# Editing a nanobody against Stage V sporulation protein S

The starting design is a 116-residue nanobody that lies against a mostly helical surface of Stage V sporulation protein S, using its framework as well as its three CDR loops. Every structure and binding outcome here is computed, not measured.

Target sequence: MEVLKVSARSRSTAVAGAIAGVIREGNVAEVQAIGAGAVNQAVKAVAIARTYLEEDGIDIVCIPSFVEIDIDGQERTAVKLTVRRAS

Starting design: QVQLQESGGGLVQAGGSLRLSCVASGRISSTNIMVWFRQAPGKERKFVAAIENGEPSYAESVKGRFTISRDNAKNTVHLQMNSLKPEDTAVYYCHSLSLRTGKAYWGKGTQVTVSS

Predicted structure:
Amino acid sequence: MEVLKVSARSRSTAVAGAIAGVIREGNVAEVQAIGAGAVNQAVKAVAIARTYLEEDGIDIVCIPSFVEIDIDGQERTAVKLTVRRAS
Amino acid sequence: QVQLQESGGGLVQAGGSLRLSCVASGRISSTNIMVWFRQAPGKERKFVAAIENGEPSYAESVKGRFTISRDNAKNTVHLQMNSLKPEDTAVYYCHSLSLRTGKAYWGKGTQVTVSS
């Protein structure tokens, strides 16, 4: 499993490239985002990654959930997007 | 029907530069995302760079060395590759994507070979 942290300032096209790379290597991508702007970029990145992978015959699923992460000694709730091959 | 054609590949010594071009033969909206991928022999296809609404993004391995740009008037996207390394050796593919329609196109690729 590879963890990818996304902010509101992240470029969704490059995050999508990272997701696609993880999936092509046969791994699972865990995309973490805190706040609405970051979540928007994370979801957009998954949608773009789907198109990057489509020509290679790779189909993916995305499973959203919550995760608690520690930032500077404080717990923060992040949205977690688990991205893996569909089968 | 859109076709993408890459050009500008070739053999170059390490430390050298190449400029790749990708020309679309049909109408591509200026809002389409344009992307460069590369694939080394025996390896998976990897993201290199993208441009969306004038905003570039890069894979970490090429930041500071490669520059993507787009000329909407000429229906062309470019990849300026500087400080080339042998690990940059690959077939480079141009890719176009519409988020509005989901339609995507791939070019046939251009070979880049960087000798040490």

Numbering runs sequentially along each chain, without an antibody scheme. Binder V35, F37, F47 and H95 gather around target Y52, while binder I33, L97 and L99 rest on target I48. CDR2 supplies polar contacts: its E52 and E55 form salt bridges with target K44 and R11 respectively, and its S57 hydrogen-bonds to target T13. Framework E44 and R45 meet target R24.

Each candidate is built from the incumbent, the best design so far, and compared with it.

## Candidate 1

With H to R at position 95, the nanobody is predicted to associate far less readily than the incumbent. This CDR3 histidine sits against target Y52, and with arginine no reliable binding pose emerges. A long, charged side chain probably suits the greasy surroundings poorly, and the edit is dropped.

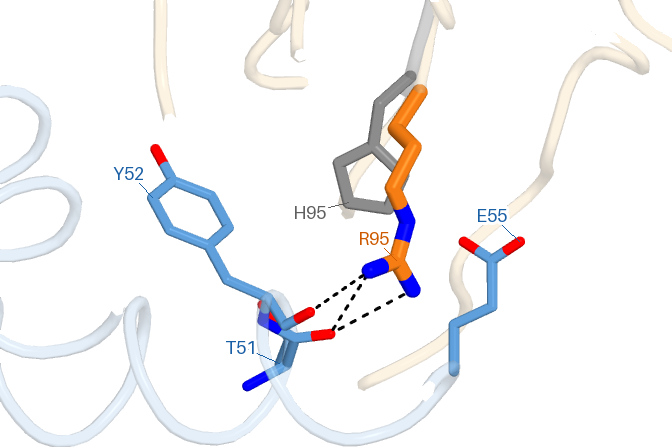
H to R at position 95, with the old side chain in gray, the new one in orange and target T51, Y52 and E55 in blue. Here and below, any dashes link polar atoms that lie close in one sampled model; the discussion ignores those that don't recur across predictions.

## Candidate 2

For I to M at position 33 plus Y to R at position 58, predicted binding strength shrinks sharply. I33 in CDR1 lies against target T13 and I48, while Y58 in CDR2 only grazes target A14. The new complex is too uncertain to show whether the flexible methionine or the added charge is responsible, and neither stays.

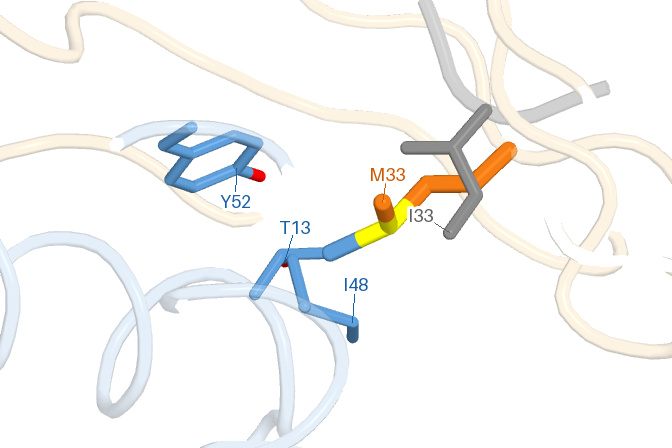
I to M at position 33, near target T13, I48 and Y52.

## Candidate 3

The edits are E to Y at position 52 and H to L at position 95; relative to the incumbent, predicted binding is about unchanged. The new CDR2 tyrosine gives up the salt bridge to target K44 and merely brushes T13, while leucine keeps histidine's contact with target Y52. Both edits could be neutral, or their effects could cancel. The incumbent stays.

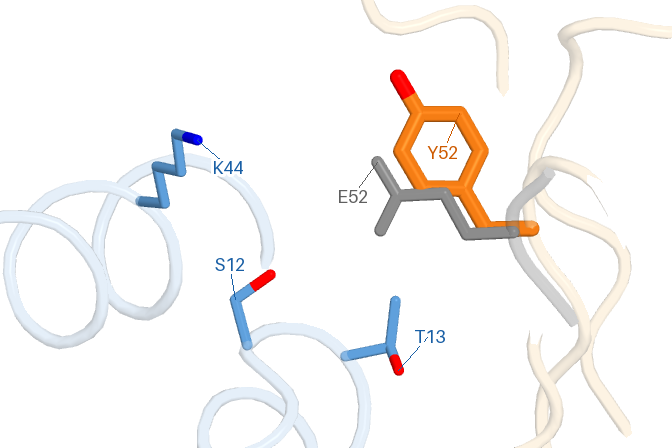
E to Y at position 52, near target S12, T13 and K44.

## Candidate 4

Modelling I to L at position 33 with V to M at position 35 gives severely impaired binding. The original CDR1 pair covers target T13, I48 and Y52, and the variant cannot be placed with confidence. Both discarded replacements are hydrophobic too, which suggests that shape matters here.

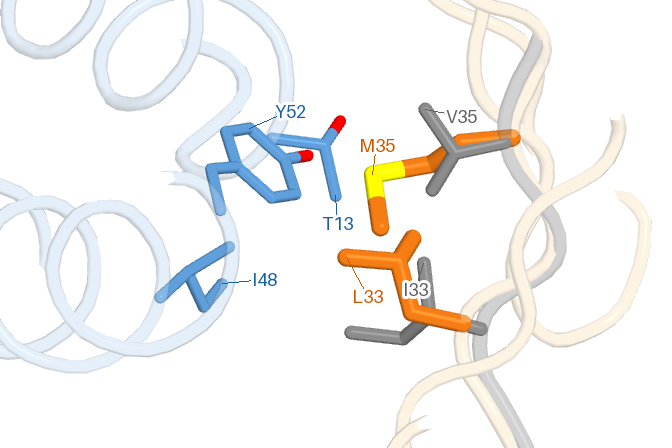
I to L at position 33 and V to M at position 35, overlaid on the earlier design's pose beside target T13, I48 and Y52.

## Candidate 5

This one combines E to I at position 55, Y to M at position 58 and L to F at position 99, and honestly, the prediction looks like a big step backward. It removes the glutamate paired with target R11, changes a light contact with target A14 and puts a ring where leucine meets target I48. Without a trustworthy pose the causes cannot be separated, and nothing carries forward.

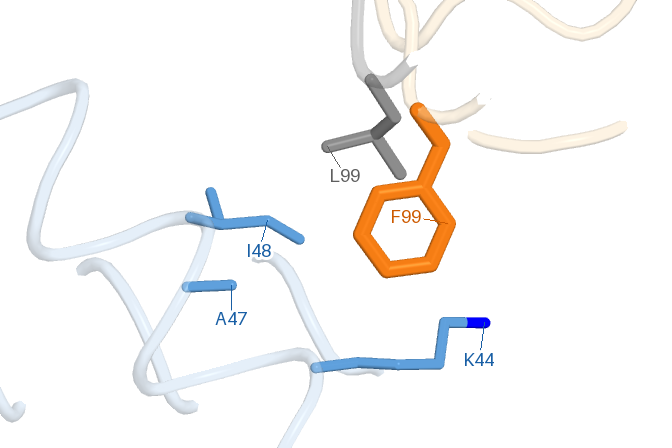
L to F at position 99, near target K44, A47 and I48.

## Candidate 6

With E to S at position 52 and L to V at position 97, the binder is expected to associate much less readily. Serine cannot reproduce the salt bridge to target K44, and valine may fall short of target I48 and T51, which leucine reaches. No dependable structure confirms either idea, and both edits are dropped.

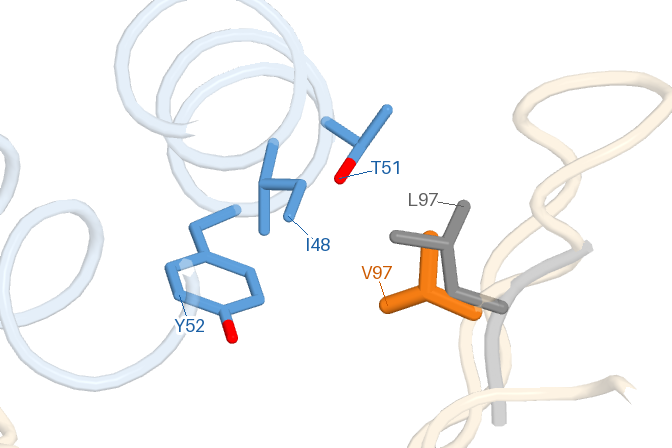
L to V at position 97, near target I48, T51 and Y52.

## Candidate 7

For A to S at position 50, computed binding strength falls steeply. This CDR2 alanine rests on target T13, and the serine version finds no convincing pose. Partly burying a hydroxyl without a partner could be costly, though the contacts alone do not explain so large a loss. Alanine stays.

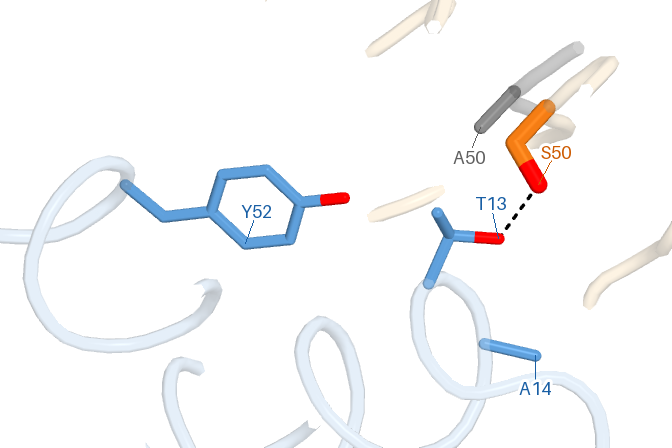
A to S at position 50, near target T13, A14 and Y52.

## Candidate 8

The edit is H to F at position 95; relative to the incumbent, predicted binding improves. Phenylalanine keeps the contact with target Y52 and also presses against target T51. A slightly larger, nonpolar ring plausibly covers this stretch of helix better than histidine does. This design becomes the incumbent.

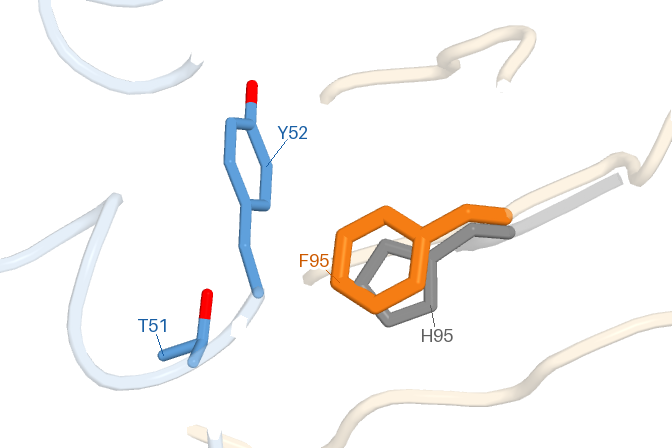
H to F at position 95, near target T51 and Y52.

## Candidate 9

Modelling P to Y at position 56, S to L at position 57 and L to W at position 99 gives greatly impaired binding. In the incumbent, P56 skims target R11, L99 now only skims target K44 and I48, and S57 lies on target R11 while hydrogen-bonding to T13. Leucine cannot make that side-chain bond, and every edit adds bulk. Either could matter, but the pose is unresolved, and the set is discarded.

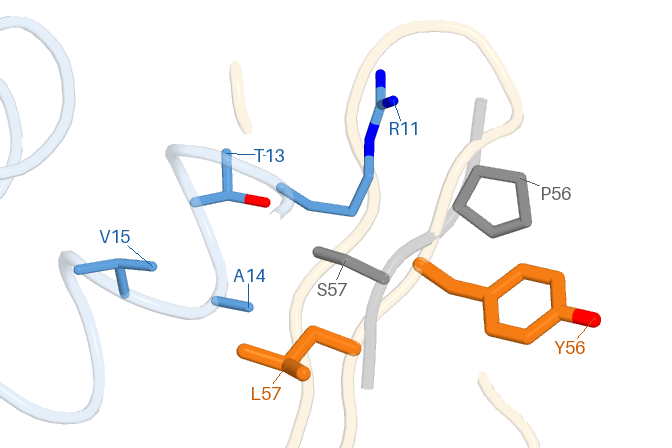
S to L at position 57 and P to Y at position 56, near target R11, T13, A14 and V15.

## Candidate 10

This one combines P to G at position 56, S to L at position 57 and Y to W at position 58, and frankly, the prediction looks like a major setback. No credible pose emerges, and the incumbent stays. Losing serine's hydrogen bond to target T13 is again a suspect, although glycine may also loosen CDR2 and tryptophan may crowd target A14.

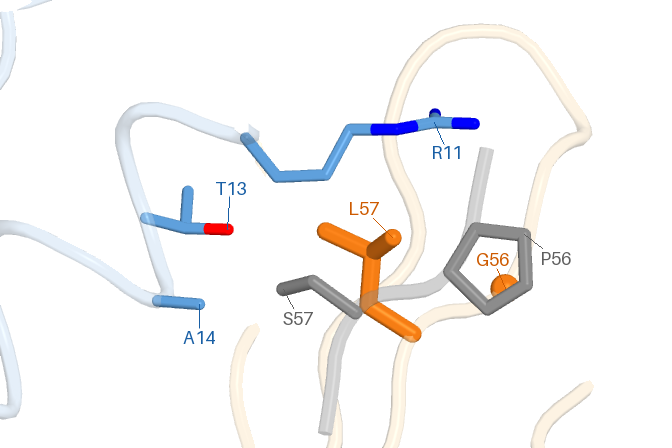
S to L at position 57 and P to G at position 56, near target R11, T13 and A14.

## Candidate 11

With E to D at position 55, P to T at position 56 and F to H at position 95, the nanobody is predicted to associate far less readily. Histidine undoes the earlier gain beside target T51 and Y52. The starting design has a defined pose with histidine and this variant does not, so the shorter acid or lost proline near target R11 probably contributes too. None is kept.

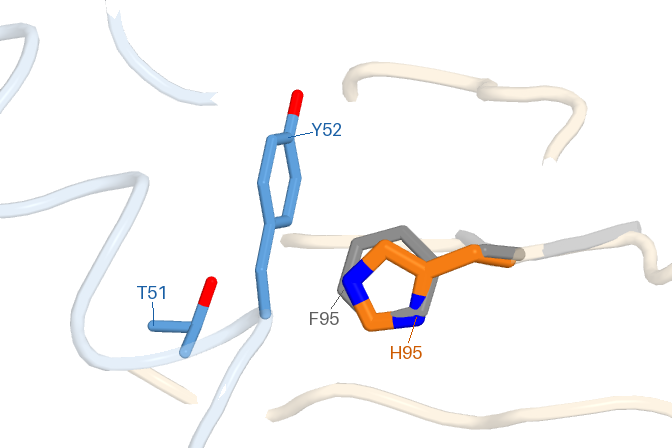
F to H at position 95, near target T51 and Y52.

## Candidate 12

For N to D at position 32, I to A at position 33 and N to E at position 53, predicted binding strength grows. Positions 32 and 53 have no consistent target contact before or after, and alanine gives up target I48 while only grazing T13.

Elsewhere, binder E52 gains hydrogen bonds to the backbone and side chain of target S12. Against that, binder V35 and F47 lose their packing on target Y52, binder A50 loses its packing on target T13, and binder E44 comes near the like-charged target D56. Perhaps the smaller residue at 33 lets CDR2 settle differently, or the added acids suit nearby target R11. No single edit can claim the gain, and all three enter the new incumbent.

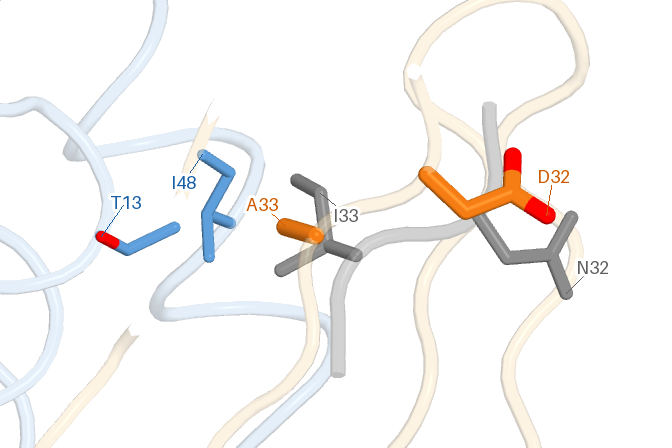
I to A at position 33 and N to D at position 32, shown with target T13 and I48.

## Candidate 13

The edits are E to D at position 52 and E to I at position 55; relative to the incumbent, computed binding improves. Aspartate keeps packing and hydrogen bonding with target T13, but trades the bonds to target S12 for a salt bridge and a backbone hydrogen bond to R11. Binder E55 by now only lies against that arginine, a role isoleucine also fills.

Binder E53 gains its own salt bridge to target R11, L99 settles back onto target I48, and E44 is no longer close to target D56. Arginine offers both a charged tip and a hydrocarbon stem, so acids beside a hydrophobic residue plausibly suit it. Both edits carry forward. The same isoleucine appears in candidate 5, a reminder that a losing combination does not condemn each member.

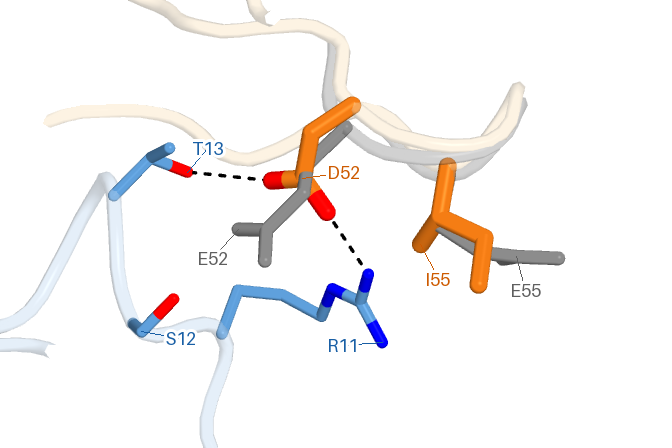
E to D at position 52 and E to I at position 55, near target R11, S12 and T13.

## Candidate 14

Modelling L to D at position 99 gives heavily impaired binding. Leucine in CDR3 covers target I48, whereas the aspartate variant has no reliable placement. The likely cost is exchanging a hydrophobic contact for a charge that prefers water. Leucine stays.

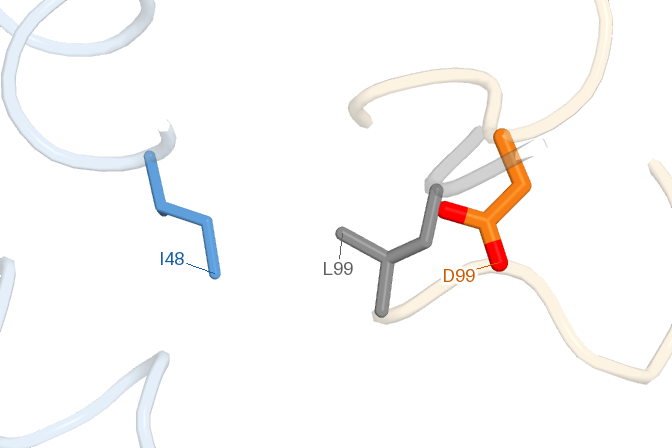
L to D at position 99, overlaid on the earlier design's pose beside target I48.

## Candidate 15

This one combines A to V at position 33, E to Y at position 53 and I to T at position 55, and honestly, the prediction looks like a long step backward. Tyrosine cannot keep the salt bridge to target R11, threonine offers that arginine less nonpolar surface, and valine adds bulk near target T13. With the pose uncertain, these remain possible causes only. The incumbent holds.

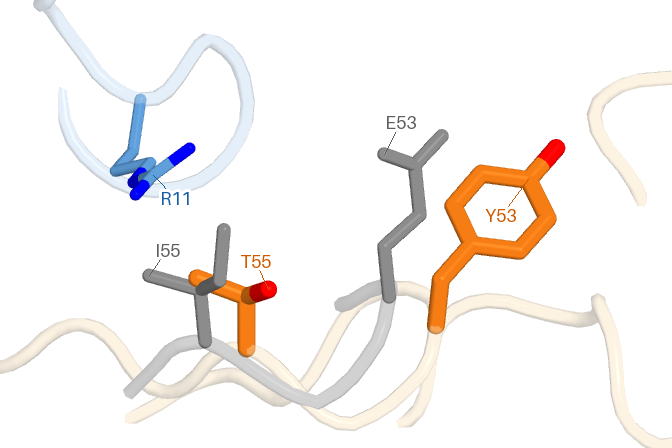
I to T at position 55 and E to Y at position 53, near target R11.

## Candidate 16

With F to S at position 95, the binder is expected to associate much less readily. Phenylalanine spans target T51 and Y52, while serine makes no lasting contact. Binder W106 gains a hydrogen bond to target E55, apparently too little to replace the ring's packing. Phenylalanine stays.

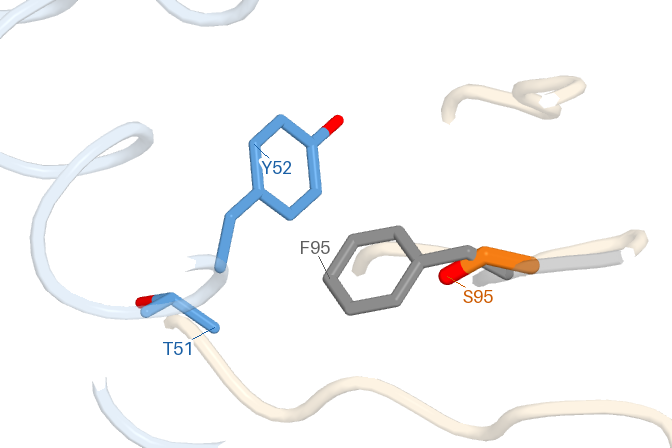
F to S at position 95, near target T51 and Y52.

## Candidate 17

For T to S at position 31, E to D at position 53 and F to H at position 95, predicted binding strength shrinks. Position 31 has no stable contact either way, and the shorter acid at 53 loses the salt bridge to target R11. Histidine still meets target T51 and Y52 and adds a hydrogen bond to T51, which binder A104 now also touches. Those gains seem not to offset the lost charge pair, the more polar ring, or both. The edits are dropped.

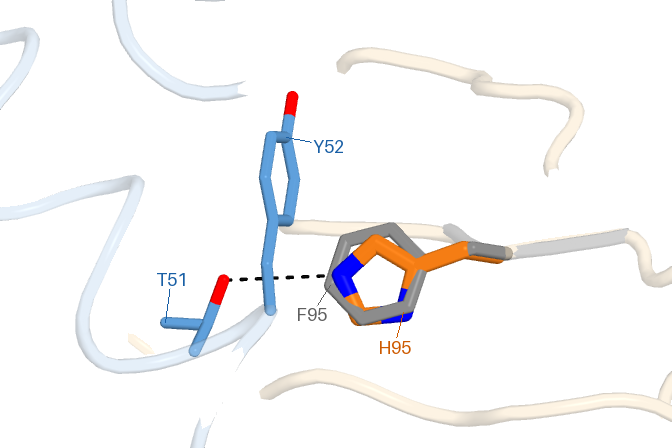
F to H at position 95, near target T51 and Y52.

## The final design and what this target wants

The overall best is candidate 13, which has a confidently modelled interface and is predicted to bind far better than the start. Its changed residues are D32, A33, D52, E53, I55 and F95.

Final design: QVQLQESGGGLVQAGGSLRLSCVASGRISSTDAMVWFRQAPGKERKFVAAIDEGIPSYAESVKGRFTISRDNAKNTVHLQMNSLKPEDTAVYYCFSLSLRTGKAYWGKGTQVTVSS

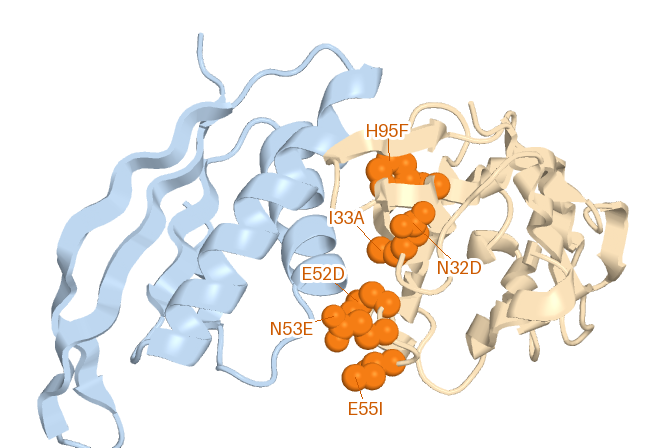
The whole final complex, with the target in pale blue, the binder in pale orange and side chains that differ from the start as orange spheres.

The predictions favor hydrophobic cover over target I48, T51 and Y52: phenylalanine at binder position 95 and leucines at 97 and 99, supported by V35, F37 and W106, all of which meet target Y52 in the final model. Single edits argue against arginine or serine at 95, aspartate at 99 and, near target T13, serine at 50.

Around target R11 and T13, they favor an acidic CDR2 with suitable reach: aspartate at 52 and glutamate at 53, beside isoleucine at 55. They also lean toward small residues at 33 and 57 and away from added bulk there, though all of this rests on combined edits. Framework F47 on target A14 and G17, and framework E44 and R45 on target R24, complete the modelled interface, with alternatives there untested.